Substitutions in a minibinder against a pyridoxamine 5'-phosphate oxidase family protein

The target, a Clostridiales bacterium protein or possibly one domain of it: MYKYEFFNCLDSLIADAKTAILATVDDDGRPKMRWMTPTTLKDRQGFIYSVAAKNSKKIDELSKNPKVEWMIQSRALDRIINIKGHINIIDNPSMKTEILQSIGKRLNVFWKINLENTEFVVLETVLEEAVYFEPMKGRTERIGFGEGDK

The starting binder, 92 residues long: QSRKEALAELVGILLKAASSSGDDRGFDFAFNFMARYLSDEDDDSVSDDALDIFSRRFSRDALEKALRSSSGVDEEDIQRALRAYDAVIFGN

The site combines target strands around Trp35 and Val51, a helical stretch from Leu100 to Trp111, and a basic patch at Lys57 and Lys58. The binder covers it with its first two helices and the following loop. All structures and binding outcomes here come from computer prediction, and none is measured. Substitutions are always in the binder, and each candidate is built on and compared with the current lead, initially the starting design.

The first candidate has methionine in place of Ala6, which has no steady target contact, and glutamate in place of Asp24, which touches target Ser56 and binds Lys58 through a salt bridge and a backbone hydrogen bond. Under this pair, predicted affinity moves upward, and both carry forward. Glu24 keeps those interactions and adds a hydrogen bond to the target's Lys57 backbone. Its extra reach is the likely benefit, although Met6, still making no steady contact, could act indirectly.

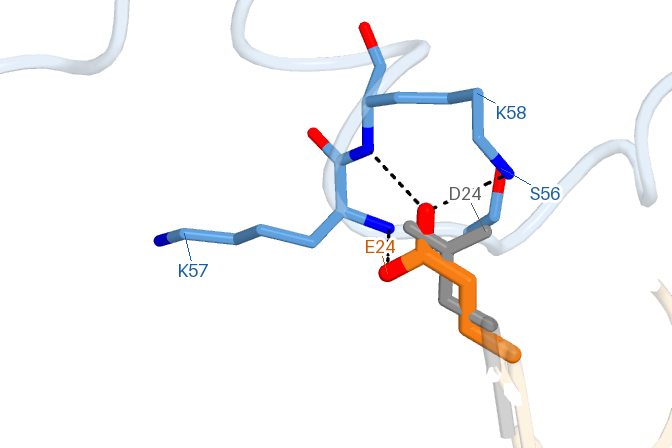
Glutamate in place of Asp24 beside target Ser56, Lys57 and Lys58, with the old side chain gray, the new one orange and target residues blue. Only one of the repeated predictions is pictured each time, with dashes for its possible hydrogen bonds; the text goes by what most predictions agree on, which may be fewer bonds.

Next come methionines in place of Leu15 and Glu24, and glutamine in place of Asn32. Leu15 rests on target Leu115, Glu24 holds the basic patch, and Asn32 hydrogen-bonds to target Trp35 and Thr37. With these, the binder likely ranks far below the current lead. No reliable pose emerges, plausibly because two polar anchors are disturbed together.

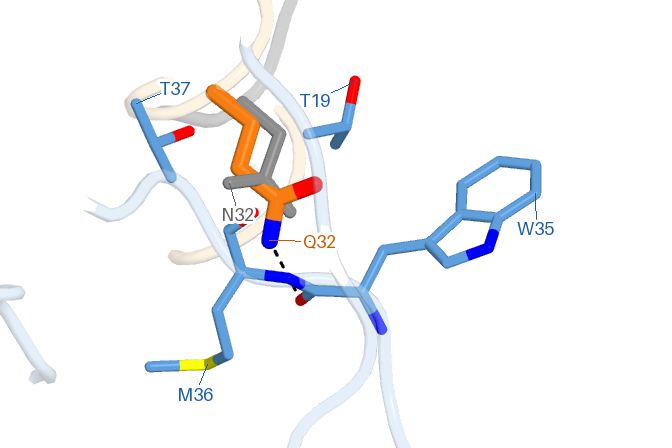
Glutamine in place of Asn32, with target Thr19, Trp35, Met36 and Thr37.

Glutamine in place of Asn32 returns, now with aspartate in place of Arg36, which bonds to the target's Ala17 backbone near the like-charged Arg75. The predicted verdict is a large loss. Gln32 still bonds to target Thr37 but loses the backbone hydrogen bonds, suggesting the longer amide fits poorly. Asp36 only grazes target Lys18 and may share the blame.

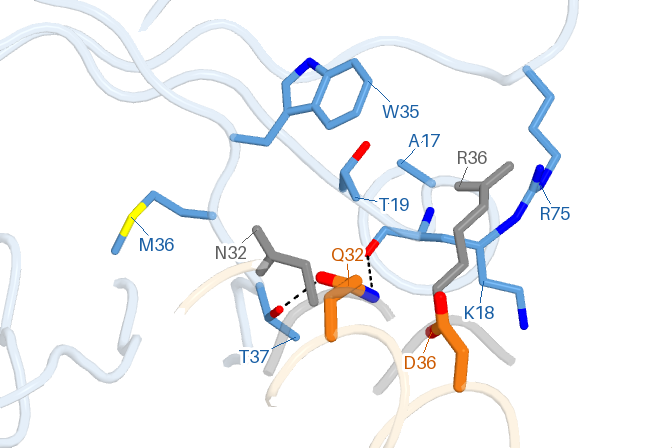
Glutamine in place of Asn32 and aspartate in place of Arg36, with target Ala17, Trp35, Thr37 and Arg75.

Another candidate puts glutamine in place of Ser19, glutamate in place of Asp43 and tryptophan in place of Asp44. Ser19 bonds to target Asn55 and Glu119, while Asp43 brushes target Arg106 and Asp44 pairs with its charge. Modelled affinity moves downward. Gln19 keeps its hydrogen bonds and Glu43 changes little, so the salt bridge lost with Trp44 is the likeliest cost.

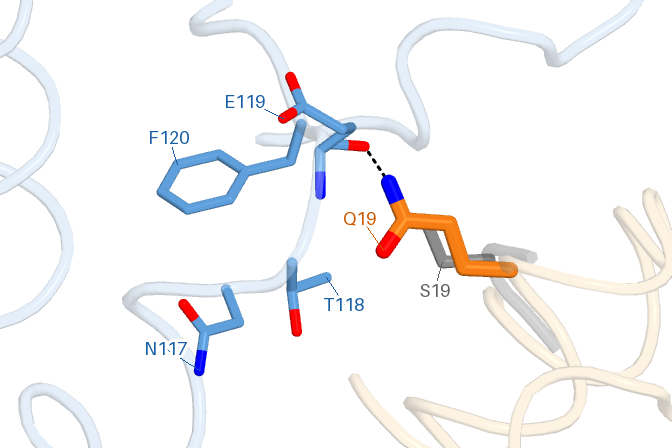
Glutamine in place of Ser19, near target Thr118 and Glu119.

Now take leucine in place of Arg36, alanine in place of Ser39 and glutamate in place of Asp42. Arg36 bonds to target Ala17, Ser39 skims target Lys18 and Leu107 among others, and Asp42 has no steady partner. This binder likely ranks well below the current lead, and its placement is uncertain. Leucine cannot supply arginine's side-chain hydrogen bonds, which may matter.

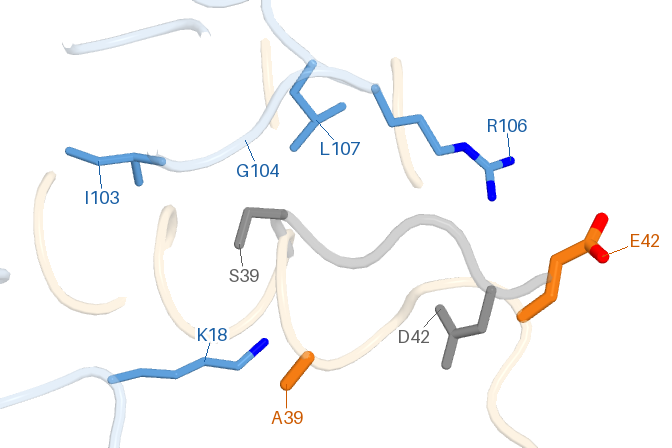
Alanine in place of Ser39 and glutamate in place of Asp42, overlaid on the earlier pose near target Lys18, Arg106 and Leu107.

Arginine in place of Glu24, at the basic patch, comes with tyrosine in place of Ala35, which sits against target Thr37. The prediction is a heavy loss, with no dependable pose. Arginine would face two lysines, and tyrosine may crowd a spot that fits a methyl group.

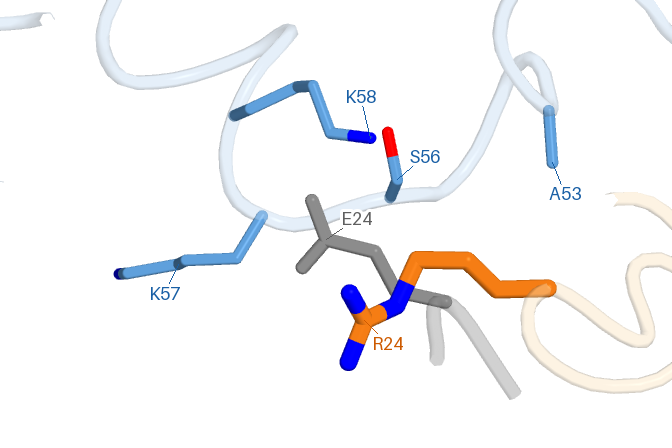
Arginine in place of Glu24, with target Ser56, Lys57 and Lys58.

The next candidate has glycines in place of Ser19 and Met34, and lysine in place of Gly72. Ser19 bonds to target Asn55 and Glu119, Met34 leans on target Trp111, and Gly72 has no steady contact. Predicted affinity moves upward, and all three join the current lead. Both glycines barely reach the target, Lys72 has no steady partner, and binder Asn32 regains packing against target Trp35. Less bulk may let the helices settle, but glycine usually destabilizes helices and the contacts do not really explain the gain.

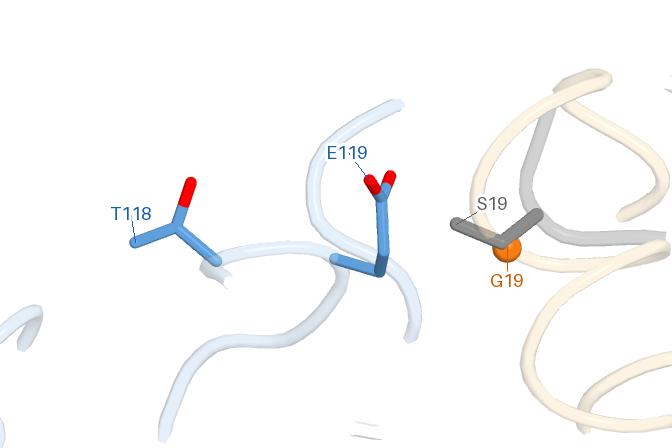
Glycine in place of Ser19, beside target Thr118 and Glu119.

Then come alanine in place of Leu15, histidine in place of Gly34 and proline in place of Glu41. Leu15 now rests on target Trp111, Gly34 lies near it, and Glu41 bonds to the target's Lys105 backbone. The binder likely ranks far below the current lead. His34 reaches target Leu107, but Ala15 and Pro41 lose their contacts and the Asp44 salt bridge goes, probably outweighing that addition.

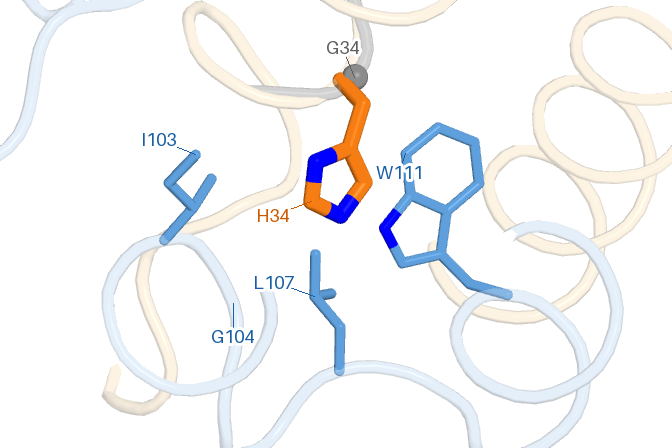
Histidine in place of Gly34, with target Ile103, Leu107 and Trp111.

Consider methionine in place of Glu5, valine in place of Leu15 and proline in place of Phe27. Glu5 touches target Phe110, Leu15 meets Trp111, and Phe27 nestles against target Val51, Ala52, Ala53 and Phe120. The computed verdict is a large loss, without a trustworthy pose. Proline is the natural suspect, since it removes the ring and can break the second helix.

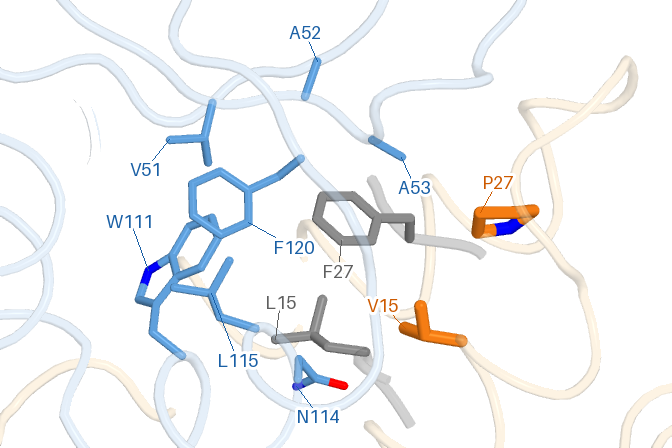
Proline in place of Phe27 and valine in place of Leu15, with target Val51, Ala53, Trp111 and Phe120.

In the loop, leucine goes in place of Ser39, which touches target Leu107, and arginine in place of Glu41, the partner of target Lys105. Expected affinity moves downward. Leu39 gains hydrophobic contacts, including target Ile103 and Phe110, while Arg41 trades Lys105 for a backbone bond to target Arg106. Positive charge may be unwelcome along this basic edge.

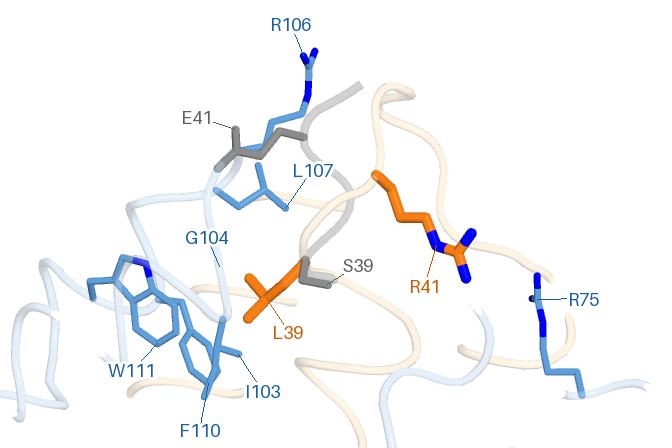
Leucine in place of Ser39 and arginine in place of Glu41, with target Ile103, Arg106, Leu107 and Phe110.

The following candidate has asparagine in place of Phe31, threonine in place of Asn32 and tyrosine in place of Arg36. Phe31 lies among target Thr37, Val51, Leu100, Ile103 and Trp111, Asn32 bonds to the target strand, and Arg36 to target Ala17 and Thr19. It likely ranks far below the current lead. Asn31 bonds to Thr37 but abandons the aliphatic residues, and neither Thr32 nor Tyr36 keeps its hydrogen bonds, so the center of the interface probably loosens.

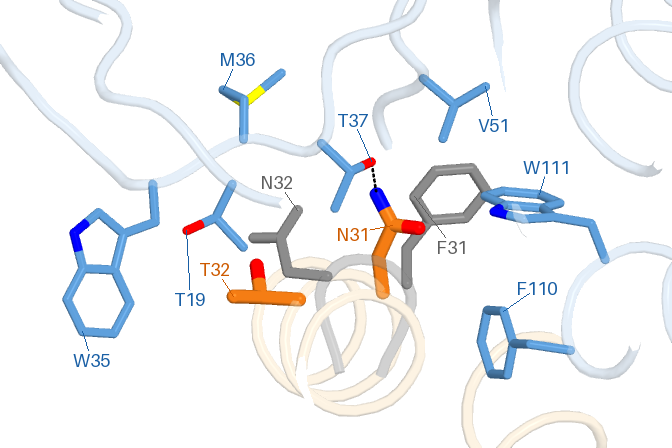
Asparagine in place of Phe31 and threonine in place of Asn32, with target Trp35, Thr37, Val51 and Trp111.

Serine in place of Gly34 accompanies tyrosine in place of Leu38. Gly34 grazes target Leu107, and Leu38 presses against it. The predicted result is a steep loss, with no convincing pose. Added bulk beside Leu107 is one possible cause.

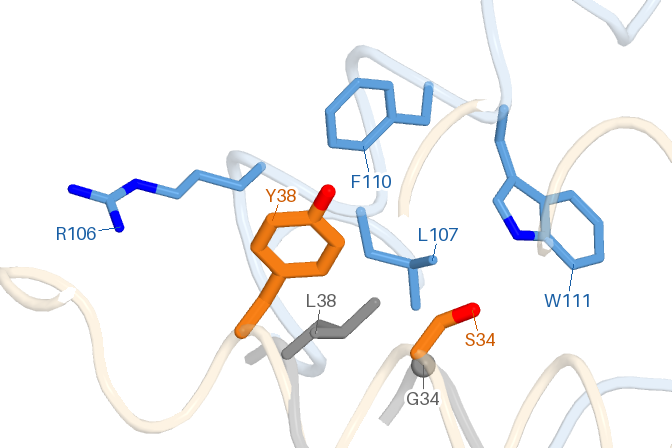
Tyrosine in place of Leu38 and serine in place of Gly34, near target Leu107, Phe110 and Trp111.

Next are asparagine in place of Asp28, lysine in place of Ser39 and glutamate in place of Asp43. The originals respectively pair with target Lys58, touch Leu107 and brush Arg106. Predicted affinity moves sharply downward. Asn28 swaps the salt bridge for a bond to the target's Trp35 backbone, Lys39 approaches target Lys18, and Glu43 has no steady contact. Poorer charge matching is the likely reason.

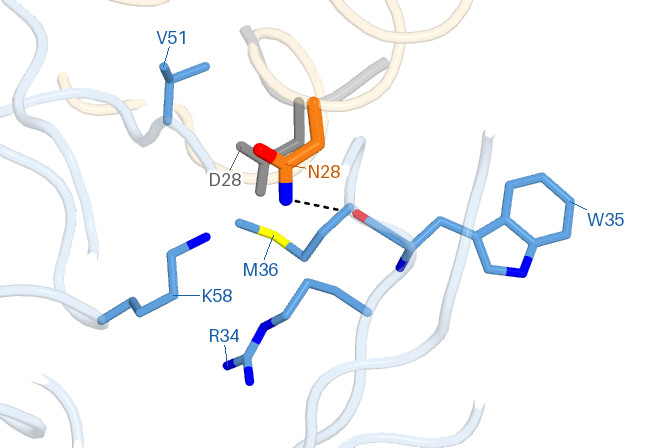
Asparagine in place of Asp28, with target Arg34, Trp35 and Lys58.

Another pair is phenylalanine in place of Ala35, against target Thr37, and histidine in place of Glu41, against target Lys105. The binder likely ranks far below the current lead. His41 keeps the backbone bond and Phe35 touches much more of the target, but binder Phe27 loses target Phe120 and binder Phe31 loses target Leu100. The new ring may wedge the helix away.

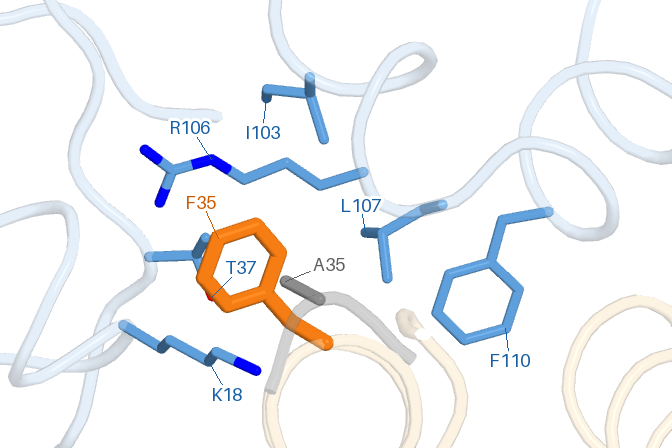
Phenylalanine in place of Ala35, with target Lys18, Thr37, Ile103, Arg106 and Leu107.

On the first helix come glutamate in place of Lys4, glutamine in place of Leu15 and alanine in place of Gly19. Lys4 sits near target Arg106, Leu15 on Trp111, and Gly19 just within reach of Glu119. The modelled verdict is a large loss. Glu4 turns a repulsion into a salt bridge and Ala19 changes little, but Gln15 leaves Trp111, suggesting that this hydrophobic contact matters more.

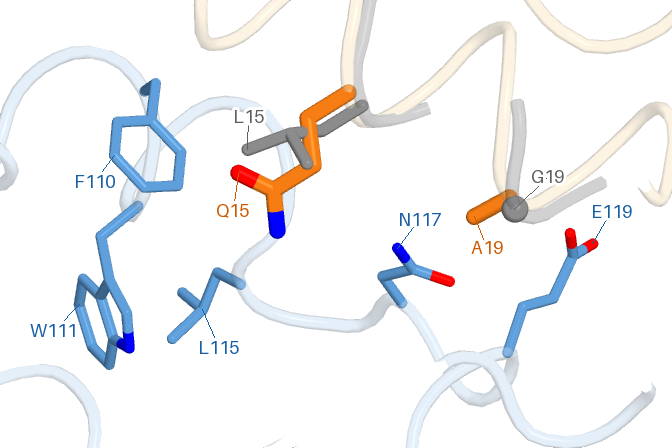
Glutamine in place of Leu15 and alanine in place of Gly19, with target Trp111, Leu115 and Glu119.

A further candidate has valine in place of Gln1, leucine in place of Gly12 and tyrosine in place of Lys72. Gln1 skims target Phe110, Gly12 skims target Trp111 and Asn114, and Lys72 has no steady partner. Expected affinity moves far downward. Of the three, only Leu12 contacts the target, at Ile113. Its bulk may shift the binder, since Asn32 and Glu41 each lose an interaction.

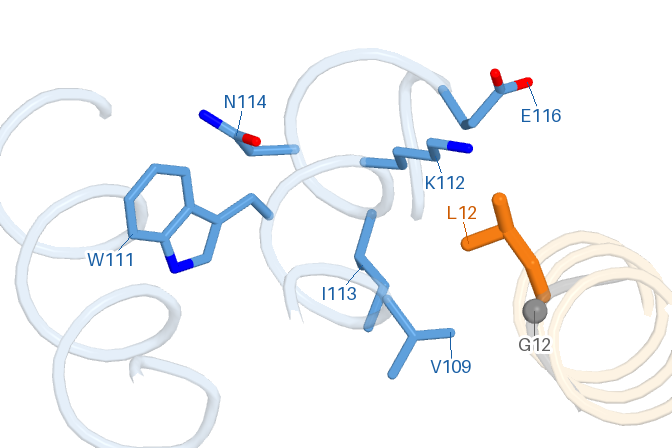
Leucine in place of Gly12, with target Trp111, Ile113 and Asn114.

Tyrosine in place of Ser20, which grazes target Glu119, comes with tryptophan in place of Glu24, at the basic patch. The binder likely ranks well below the current lead. Tyr20 merely brushes target Thr118 and Trp24 retains only target Ser56, so the lost salt bridge and backbone bonds probably account for it.

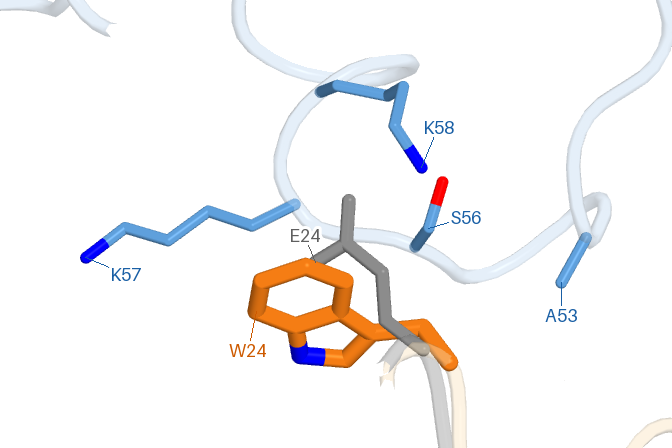
Tryptophan in place of Glu24, with target Ser56, Lys57 and Lys58.

Methionine in place of Leu38, on target Leu107, is paired with glycine in place of Glu41, on target Lys105. The predicted verdict is a loss. Met38 only skims target Val109 and Trp111, and Gly41 has no steady contact, which likely weakens the loop's hold.

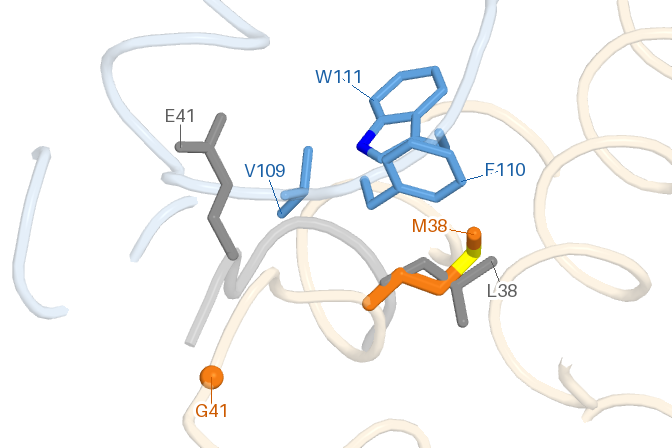
Glycine in place of Glu41 and methionine in place of Leu38, with the earlier binder overlaid on the new pose near target Val109, Phe110 and Trp111.

The best design overall is the seventh candidate, carrying Met6, Gly19, Glu24, Gly34 and Lys72. It is predicted to bind far better than the start, with a confidently modelled interface.

Its sequence: QSRKEMLAELVGILLKAAGSSGDERGFDFAFNFGARYLSDEDDDSVSDDALDIFSRRFSRDALEKALRSSSKVDEEDIQRALRAYDAVIFGN

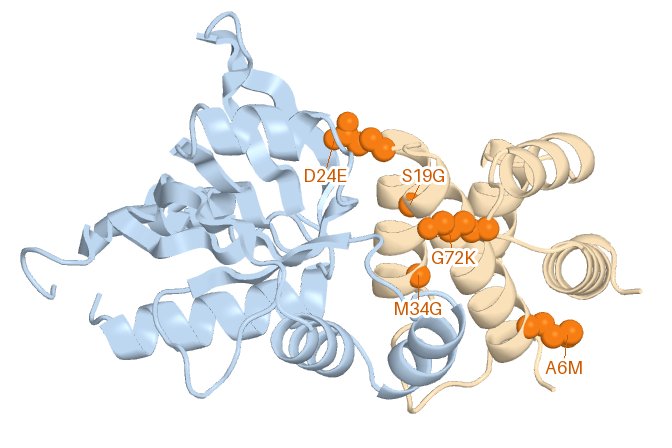
The final complex, with the target pale blue, the binder pale orange and side chains that differ from the start as orange spheres.

Every candidate combines substitutions, so preferences at single positions are inferences. The predictions favor a second helix with aromatic Phe27 and Phe31 on the hydrophobic surface around target Val51, acidic Glu24 and Asp28 facing target Lys58, the short amide of Asn32 on the target strand, and Arg36 bonding to target Ala17 and Thr19. Around that center, they favor binder Leu15 on target Trp111, binder Leu38 on target Leu107, and acidic binder residues at 41 and 44 beside target Lys105 and Arg106. Binder positions 12, 19, 34, 35 and 39 appear best kept small. The predictions disfavor positive charge facing the target's lysines, proline within the second helix, and bulky residues that add local contacts while displacing these anchors.